Scientist: A tyrosine on one of the target's helices sits among several loops of this antibody Fv. The target is a PH domain-containing protein from the Terrabacteria group, possibly just one domain of it.

The target sequence is: MKNVTKDERENWIINIENTASTISSQLGSAVVDGVFQRYGAHSVENLNPSDLPDVFSELYAIEADLR

The starting antibody is: VH: QVQLQESGPGLVKPSETLSLTCTVSGGSISISSYFWGWIRQPPGKGLEWIGSIQSSGTTFYNPSLKSRVTISVDTSKNQFSLKMNSMTAADTAVYYCARWAFYLPTSPGYRPSAYFDYWGQGTLVTVSS VL: QSALTQPPSVSGAPGQRVAISCTGSSANIGAGYAVHWYQQLPRTAPKLLIYGNNKRPSGVPDRFSGSQSGTSASLVITGLQPEDEADYFCQSQEYGKFVFVFGTGTKVTVL

Predicted complex (target, then binder):
């Protein structure tokens, strides 16, 4: 199957990981785990590629409130 | 192609509440990777971000306006709304609804940021006694 | 109040090159937030022109280009045309409390 957005997928994953690391350092990993679990995942590797933008957006909103 | 359209009254009395609705067509408001925002422009002046909402209900507000602004979303109608209390003459402006999307850099030293990729046509709101 | 400063106006004849500066600080552009640009034709809504410092969305002519260096950004219009007469706004974000910041706006006049 042709992956039209392989580079976009990698950008989403990198930014999810960076944002999740920031949240985990301030609030603990349970908050991040809770977001992933709502999408049926235990880690970023388990996320469906189609869910990556939604997951990032939720983490971004959480991280923005910490600032 | 996504289109946004503002609706609501063009005239509001001082101290009253502004209520505007933005109807989204050509796309779904339920896509949570986009935020849906309100921006205003006083006549002949610049742009001011009011606030934004994600389809989940998560909101962000301009700190200078936060105490009197409420933004809500109705995914079943593909709409989001603005309420702004205690209107004054200084609130006279064109009010735009807009969708914002993320720019995601990967280079060191750069941060994710958002930009407004689709705008409504705007609606003039005049506050007059 | 805006944290990004633009010249109030610039002008050029058709075919000329004009440049619009967007001056920020270490709290916004200098903190790694990209600069985005909007074109606002008279009595119309703003339209996205440039995002991510230098990227053009589909449909924007390549005579529009953007750049960023340090705490500042620039929009360049080459081959200036009468339909480019509009207001231009830069936009970024500020580090700390989540805030969008817009530039003060630049009116481009085509002579």
């Amino acid at each position: 199957m042709k992956n039209v957005t392989k580079d976009e997928r990698e950008n989403w994953i990198i930014n999810i990981e960076n944002t999740a690391s920031t949240i985990s350092s301030q609030l603990g990993s349970a908050v991040v785990d809770g977001v992933f679990q709502r999408y049926g995942a235990h880690s970023v590797e388990n996320l469906n590629p189609s869910d990556l933008p939604d997951v990032f957006s939720e983490l971004y909103a959480i991280e923005a409130d910490l600032r | 192609q996504v289109q946004l359209q503002e609706s609501g009254p063009g005239l509001v009395k001082p101290s009253e509440t502004l209520s505007l609705t933005c109807t989204v067509s050509g796309g779904s408001i339920s896509i949570s990777s986009y935020f849906w925002g309100w921006i205003r422009q006083p006549p002949g002046k610049g742009l001011e971000w009011i606030g934004s909402i994600q389809s989940s209900g998560t909101t962000f507000y301009n700190p200078s306006l936060k105490s009197r602004v409420t933004i809500s979303v109705d995914t079943s109608k593909n709409q989001f709304s603005l309420k702004m209390n205690s209107m004054t003459a200084a609130d006279t402006a064109v009010y735009y609804c807009a969708r914002w999307a993320f720019y995601l850099p990967t280079s060191p030293g750069y941060r994710p940021s958002a930009y407004f990729d689709y705008w409504g046509q705007g609606t003039l709101v005049t506050v007059s006694s | 109040q805006s944290a990004l400063t633009q010249p109030p106006s610039v002008s050029g004849a058709p075919g000329q090159r004009v440049a619009i500066s967007c001056t920020g600080s270490s709290a916004n552009i200098g903190a790694g937030y990209a600069v985005h640009w909007y074109q606002q034709l008279p009595r119309t809504a703003p339209k996205l022109l440039i995002y991510g410092n230098n990227k053009r969305p589909s449909g924007v002519p390549d005579r529009f280009s953007g750049s960023q260096s340090g705490t500042s950004a620039s929009l360049v219009i080459t081959g200036l045309q009468p339909e480019d007469e509009a207001d231009y706004f830069c936009q970024s974000q500020e580090y700390g409390k989540f805030v969008f910041v817009f530039g003060t706006g630049t009116k481009v006049t085509v002579l």

Colleague: That tyrosine is Y60. Antibody residues are marked heavy or light and numbered sequentially along each chain; unmarked residues are the target's. All structures and outcomes here are model predictions, plausible but not measured.

Scientist: Up, down or flat: how does heavy S32T/L104I with light F98H affect predicted binding?

Colleague: Flat, so the starting design stays. In a shifted pose, heavy T32 hydrogen-bonds to D54 and S57, which serine only grazed. Heavy I104 adds N11 to leucine's contacts with W12, N15 and F56, and light H98 adds a hydrogen bond to Y60. These extra contacts bring no net gain.

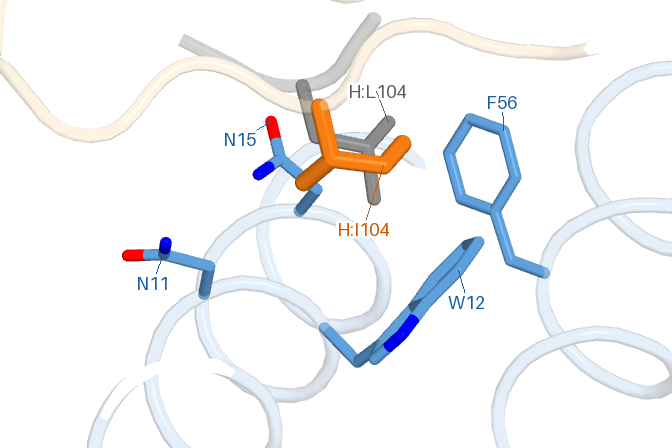
Heavy L104I beside N11, W12, N15 and F56, with the old side chain gray, the new one orange and target residues blue. Throughout, dashed lines are the polar contacts of just the one model drawn; the text goes by what most predictions agree on, which may be fewer bonds.

Scientist: Does heavy P112G make the antibody less effective?

Colleague: No, it is predicted to be about equally effective, and is not adopted. Proline rests against F56 in heavy CDR3. Glycine removes that ring, but the variant's placement is too uncertain to interpret.

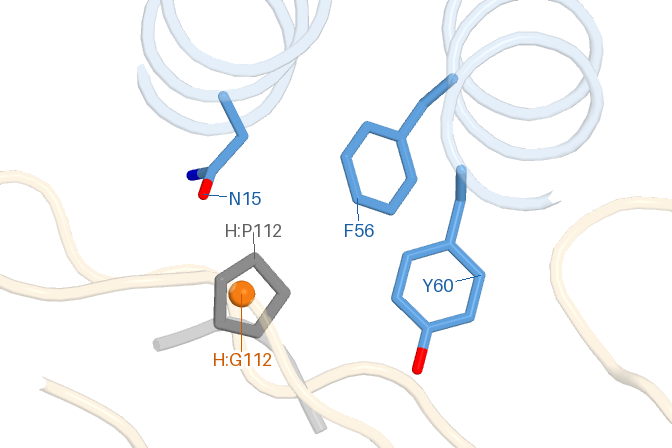
Heavy P112G near N15, F56 and Y60.

Scientist: Would heavy F102L with light Y33F be worth keeping?

Colleague: No, predicted binding declines. Heavy F102 lies against F56, S57 and Y60, and light Y33 hydrogen-bonds to R67. The swaps remove an aromatic ring and a hydroxyl; either could matter, and no reliable pose emerges.

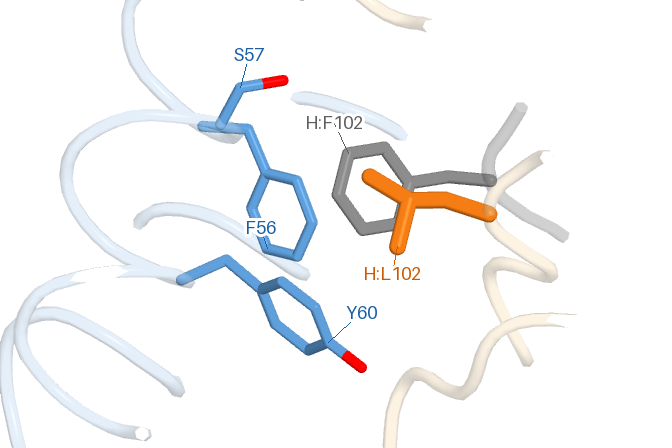
Heavy F102L near F56, S57 and Y60.

Scientist: Up, down or flat for heavy F35I/F102H with light G96A?

Colleague: Flat in the prediction, so nothing carries forward. Heavy F35 only brushes S57, as light G96 does R67. Histidine keeps a flat ring at heavy 102, which may help, though the new contacts are uncertain.

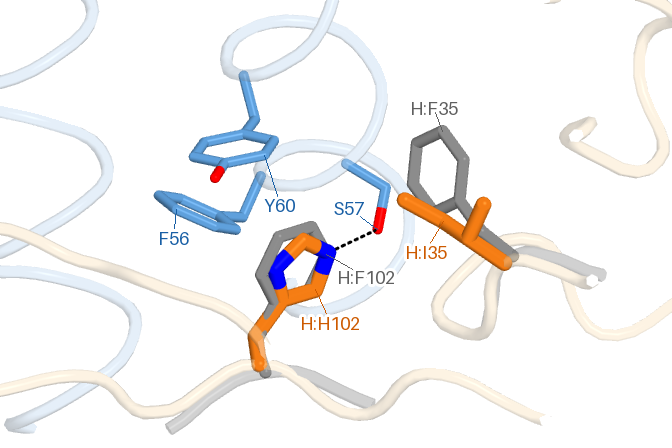
Heavy F102H and F35I near F56, S57 and Y60.

Scientist: Does heavy S33R with light Q93L weaken binding?

Colleague: No, predicted binding strengthens, making this the best design so far. Heavy 33, in CDR1, keeps touching P53 and trades a backbone hydrogen bond to D54 for a salt bridge with E8, despite nearby positive K2. Light 93 loses its hydrogen bond to Y60. The pose also shifts, bringing heavy F35 against S57 and heavy F60 against Y60, so neither swap gets sole credit.

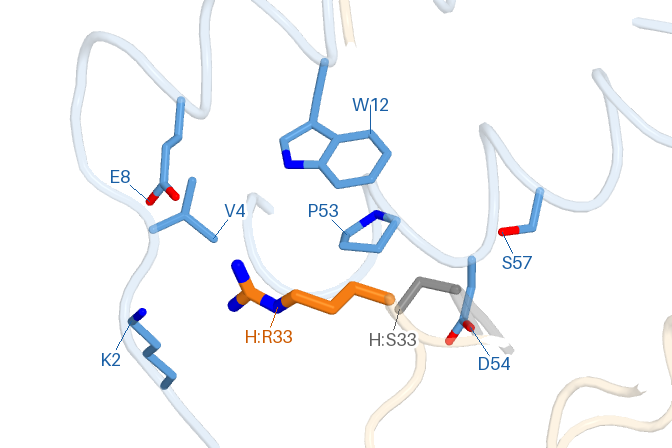
Heavy S33R among K2, E8, W12, P53 and D54.

Scientist: Are heavy F60E and light K97R worth adopting?

Colleague: Yes, predicted binding improves, and both carry forward. Heavy 60, in CDR2, gives up contact with Y60 and A61. Light 97, previously unengaged, forms a salt bridge with D65, and the light G96 backbone hydrogen-bonds to R67. These polar gains may outweigh the lost packing.

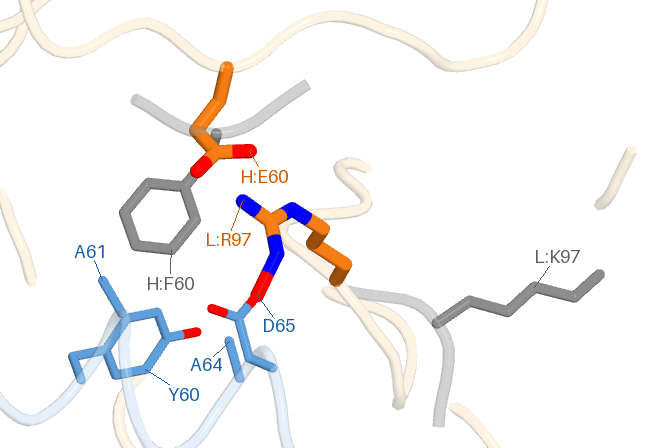
Heavy F60E and light K97R near Y60, A61, A64 and D65.

Scientist: Which way does heavy F102P move binding: up, down or flat?

Colleague: Sharply down in the model, with no dependable pose. Phenylalanine nestles against the rings of F56 and Y60. Proline probably cannot cover that surface, and its constrained backbone may distort the loop.

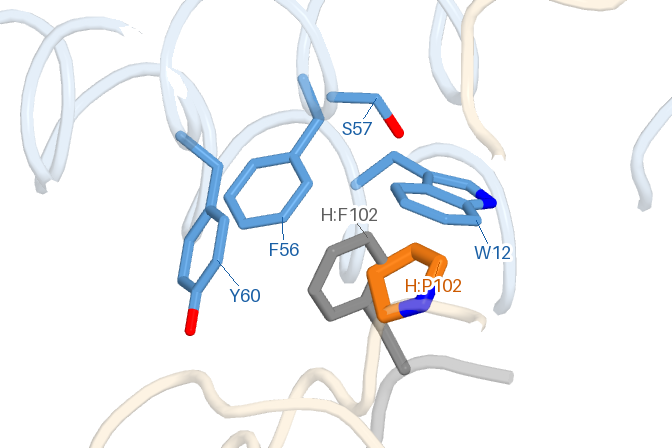
Heavy F102P near W12, F56, S57 and Y60.

Scientist: Is the antibody less effective with heavy R33V/A101G/F102P?

Colleague: Yes, far less, by prediction. Heavy R33 now leans on W12 and P53, while heavy A101 has no lasting contact. The variant cannot be placed reliably, and the proline alone could account for the drop.

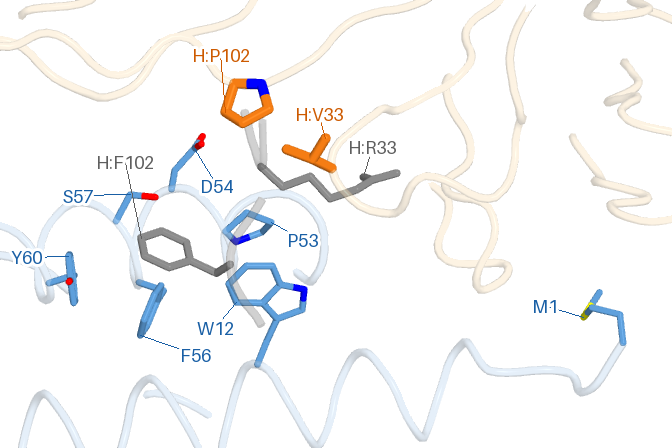
Heavy R33V and F102P near W12, P53, F56 and Y60.

Scientist: Would you keep heavy R33T with light G96D?

Colleague: No, predicted binding falls steeply. The shorter threonine holds P53 but loses W12, and light 96 loses its backbone hydrogen bond to R67. Both losses may contribute.

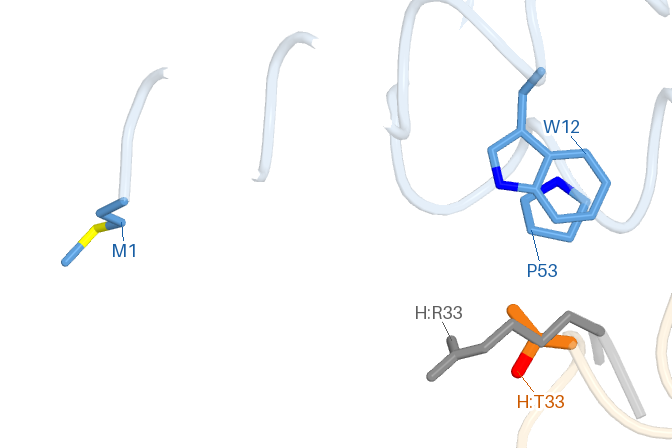
Heavy R33T beside M1, W12 and P53.

Scientist: Up, down or flat with heavy W100L and light G96D?

Colleague: Flat, as modelled, so the best design so far stands. Heavy 100 has no stable target contact before or after. The pose moves: light Y33, Y95 and D96 let go of R67, while heavy S32 gains hydrogen bonds to S57 and E58, perhaps compensating.

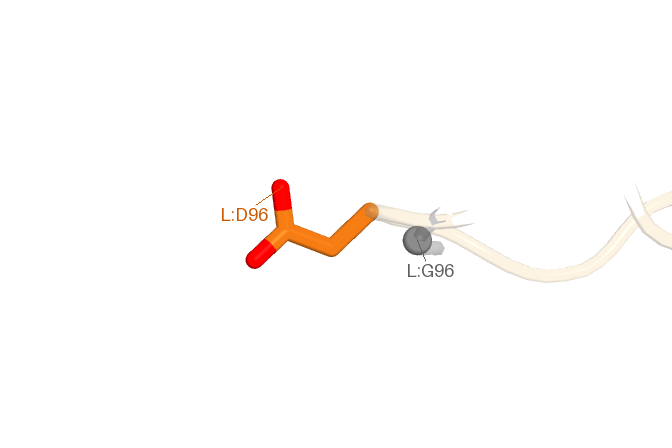
Light G96D, with the old antibody laid onto the new pose and no target residue close enough to draw.

Scientist: Does combining heavy R33T/W100L with light G96D impair binding?

Colleague: No, predicted binding improves, and all three enter the best design so far. Heavy T33 retains both W12 and P53, and heavy S32 and Q54 hydrogen-bond to S57. The light chain loses its D65 salt bridge and the bond from position 96 to R67. Without heavy W100L this combination fares far worse, yet that leucine makes no steady contact, so it may act indirectly by letting the loops settle.

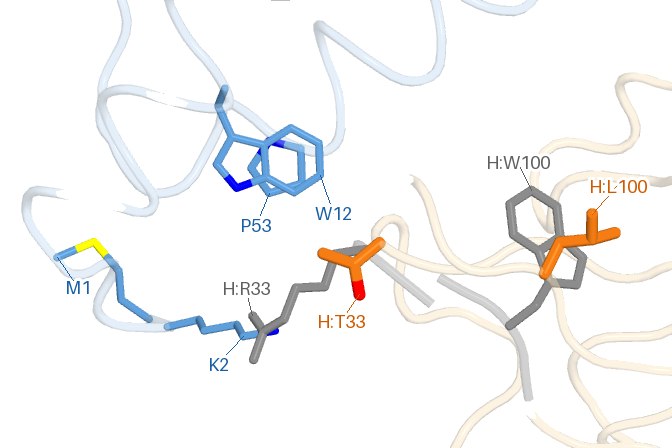
Heavy R33T and W100L, shown with M1, K2, W12 and P53.

Scientist: Is heavy Q54Y/L104F worth keeping?

Colleague: No, predicted binding declines greatly. Heavy Y54 reaches Y60 and A61 but gives up glutamine's hydrogen bond to the S57 backbone, and heavy S32 loses its bonds to D54 and S57. Heavy F104 touches the same residues as leucine. The added bulk may disrupt the polar network.

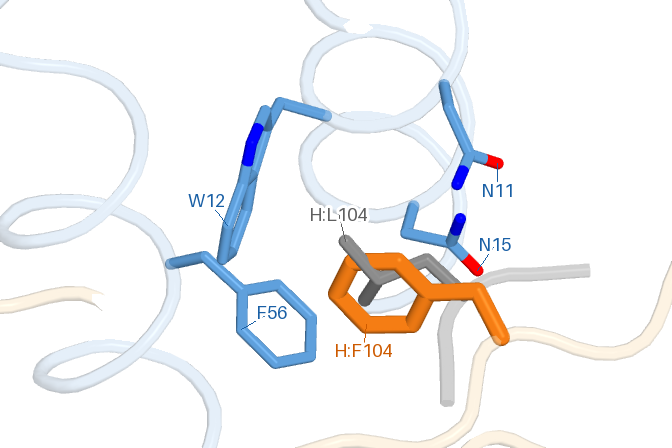
Heavy L104F against N11, W12, N15 and F56.

Scientist: And heavy E60F/F102P/T106S: up, down or flat?

Colleague: Far down in the prediction, without a trustworthy pose. Heavy E60 touches A64, heavy T106 meets N11 and I14, and heavy F102 spans W12, F56, S57 and Y60. Proline is again the likely problem, obscuring the other swaps' effects.

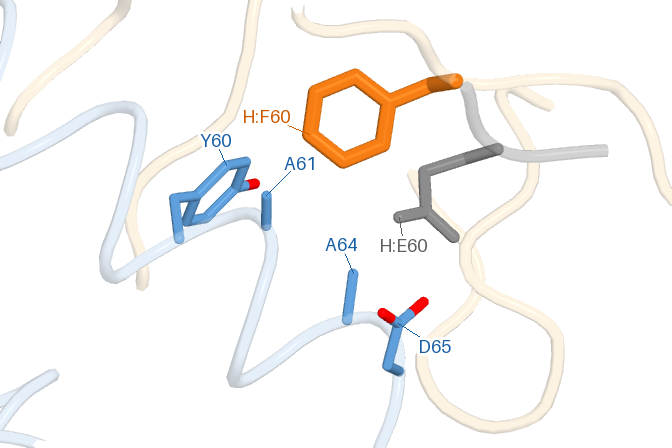
Heavy E60F near Y60, A61, A64 and D65.

Scientist: Does heavy T33I with light F98L reduce effectiveness?

Colleague: Yes, the predicted loss is large. Heavy I33 keeps W12 and P53 and adds K2, but neighboring heavy S32 loses its bond to S57. Light F98, in CDR3, covers Y60, E63, A64 and R67, whereas leucine misses E63. Crowding at one site or thinner coverage at the other could be responsible.

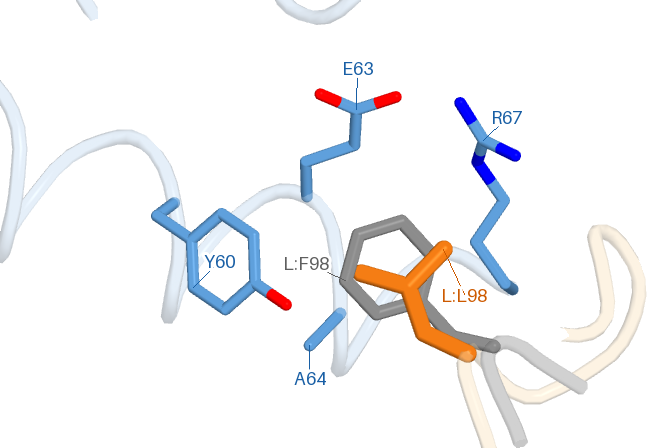
Light F98L beside Y60, E63, A64 and R67.

Scientist: Should heavy L104S with light F98M be kept?

Colleague: No, modelled binding drops a long way. Heavy S104 hydrogen-bonds to N11 and N15 but loses F56, and light M98 loses E63 and A64 as the pose shifts. The new hydrogen bonds seem a poor substitute for nonpolar packing.

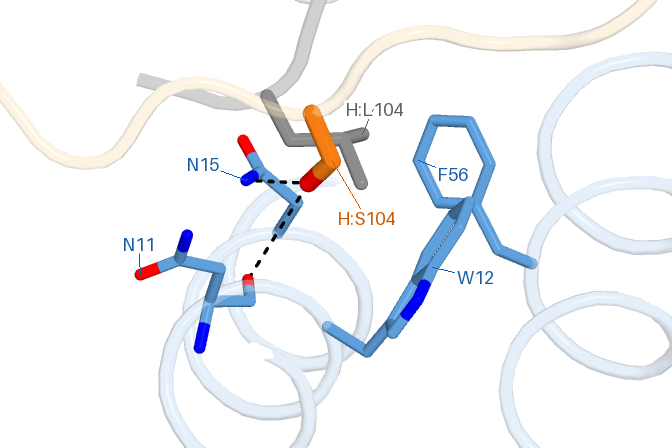
Heavy L104S beside N11, W12, N15 and F56.

Scientist: Is binding up, down or flat with heavy E60G/P112H?

Colleague: Predicted to be far down. Glycine removes the side chain touching A64, and histidine puts a larger ring where proline meets N15 and F56. Crowding is possible, but the pose is too uncertain to tell.

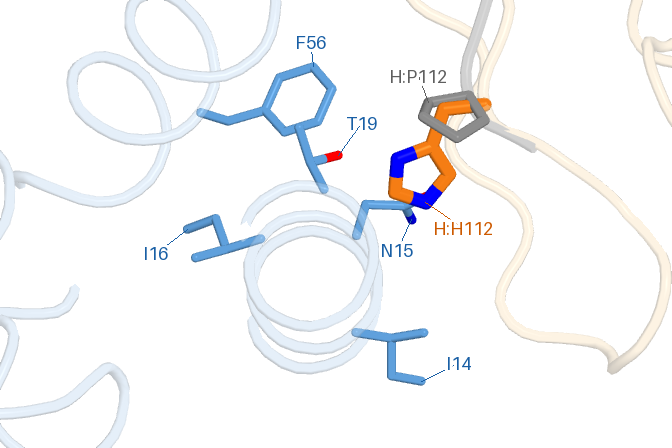
Heavy P112H near N15, T19 and F56, with the variant laid onto the earlier design's pose.

Scientist: Does heavy T33S/E60F with light R97K make binding less effective?

Colleague: Yes, much less in the model, with no clear pose. All three restore starting residues. Serine lacks threonine's methyl group, which may support packing against W12 and P53. Light R97 only grazes R67 by now, and heavy E60 sits near negative D65, so the contacts explain little else.

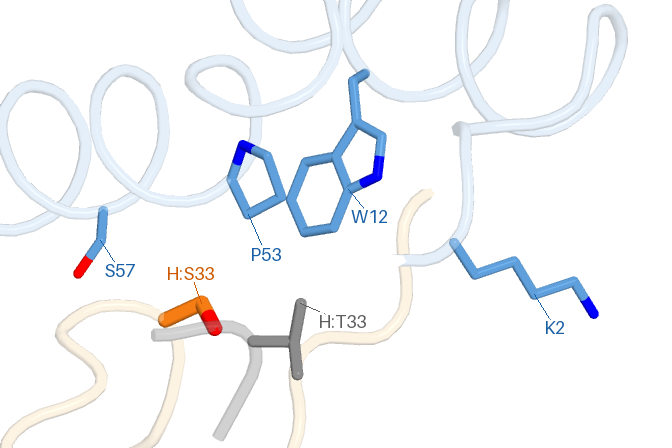
Heavy T33S near K2, W12, P53 and S57.

Scientist: Would heavy P112S be worth adopting?

Colleague: Yes, predicted binding improves, and it is kept. Serine touches N15 and F56 just as proline does, so contacts don't explain the gain. A small residue with a freer backbone may suit this loop, though glycine makes no difference in the starting design.

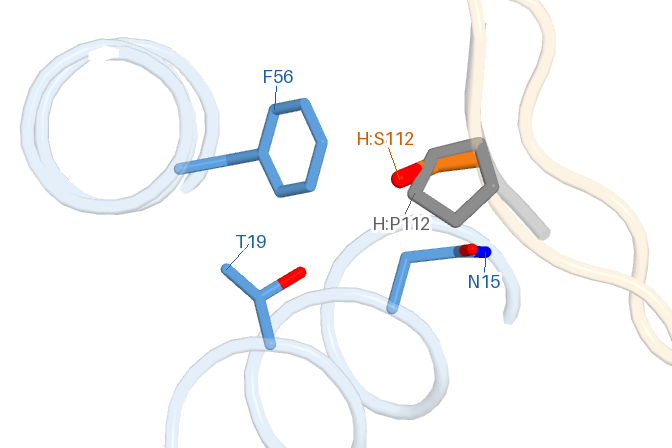
Heavy P112S beside N15, T19 and F56.

Scientist: Which design comes out best overall?

Colleague: That last variant, with a confident modelled interface and far better predicted binding than the start. It carries heavy S33T/F60E/W100L/P112S and light Q93L/G96D/K97R.

Its sequence is: VH: QVQLQESGPGLVKPSETLSLTCTVSGGSISISTYFWGWIRQPPGKGLEWIGSIQSSGTTEYNPSLKSRVTISVDTSKNQFSLKMNSMTAADTAVYYCARLAFYLPTSPGYRSSAYFDYWGQGTLVTVSS VL: QSALTQPPSVSGAPGQRVAISCTGSSANIGAGYAVHWYQQLPRTAPKLLIYGNNKRPSGVPDRFSGSQSGTSASLVITGLQPEDEADYFCQSLEYDRFVFVFGTGTKVTVL

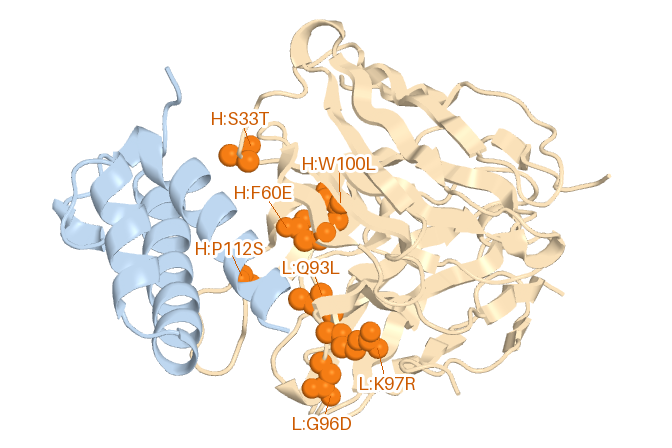
The final complex, with the target pale blue, the antibody pale orange and side chains that differ from the start as orange spheres.

Scientist: So what does this target want from a binder?

Colleague: The predictions favor nonpolar packing across its helices: an aromatic ring at heavy 102 against W12, F56, S57 and Y60, an aliphatic side chain at heavy 104 against N11, W12, N15 and F56, and phenylalanine at light 98 over Y60, E63, A64 and R67. Alongside these, they favor polar heavy S32 and Q54 bonding around D54 and S57, threonine at heavy 33 when paired with leucine at heavy 100, and serine at heavy 112.

They argue most clearly against proline at heavy 102. Added bulk at heavy 54, 104 or 112, serine at heavy 104, nonaromatic residues at light 98 and replacing heavy E60 also look unfavorable, though those swaps appear only in combinations.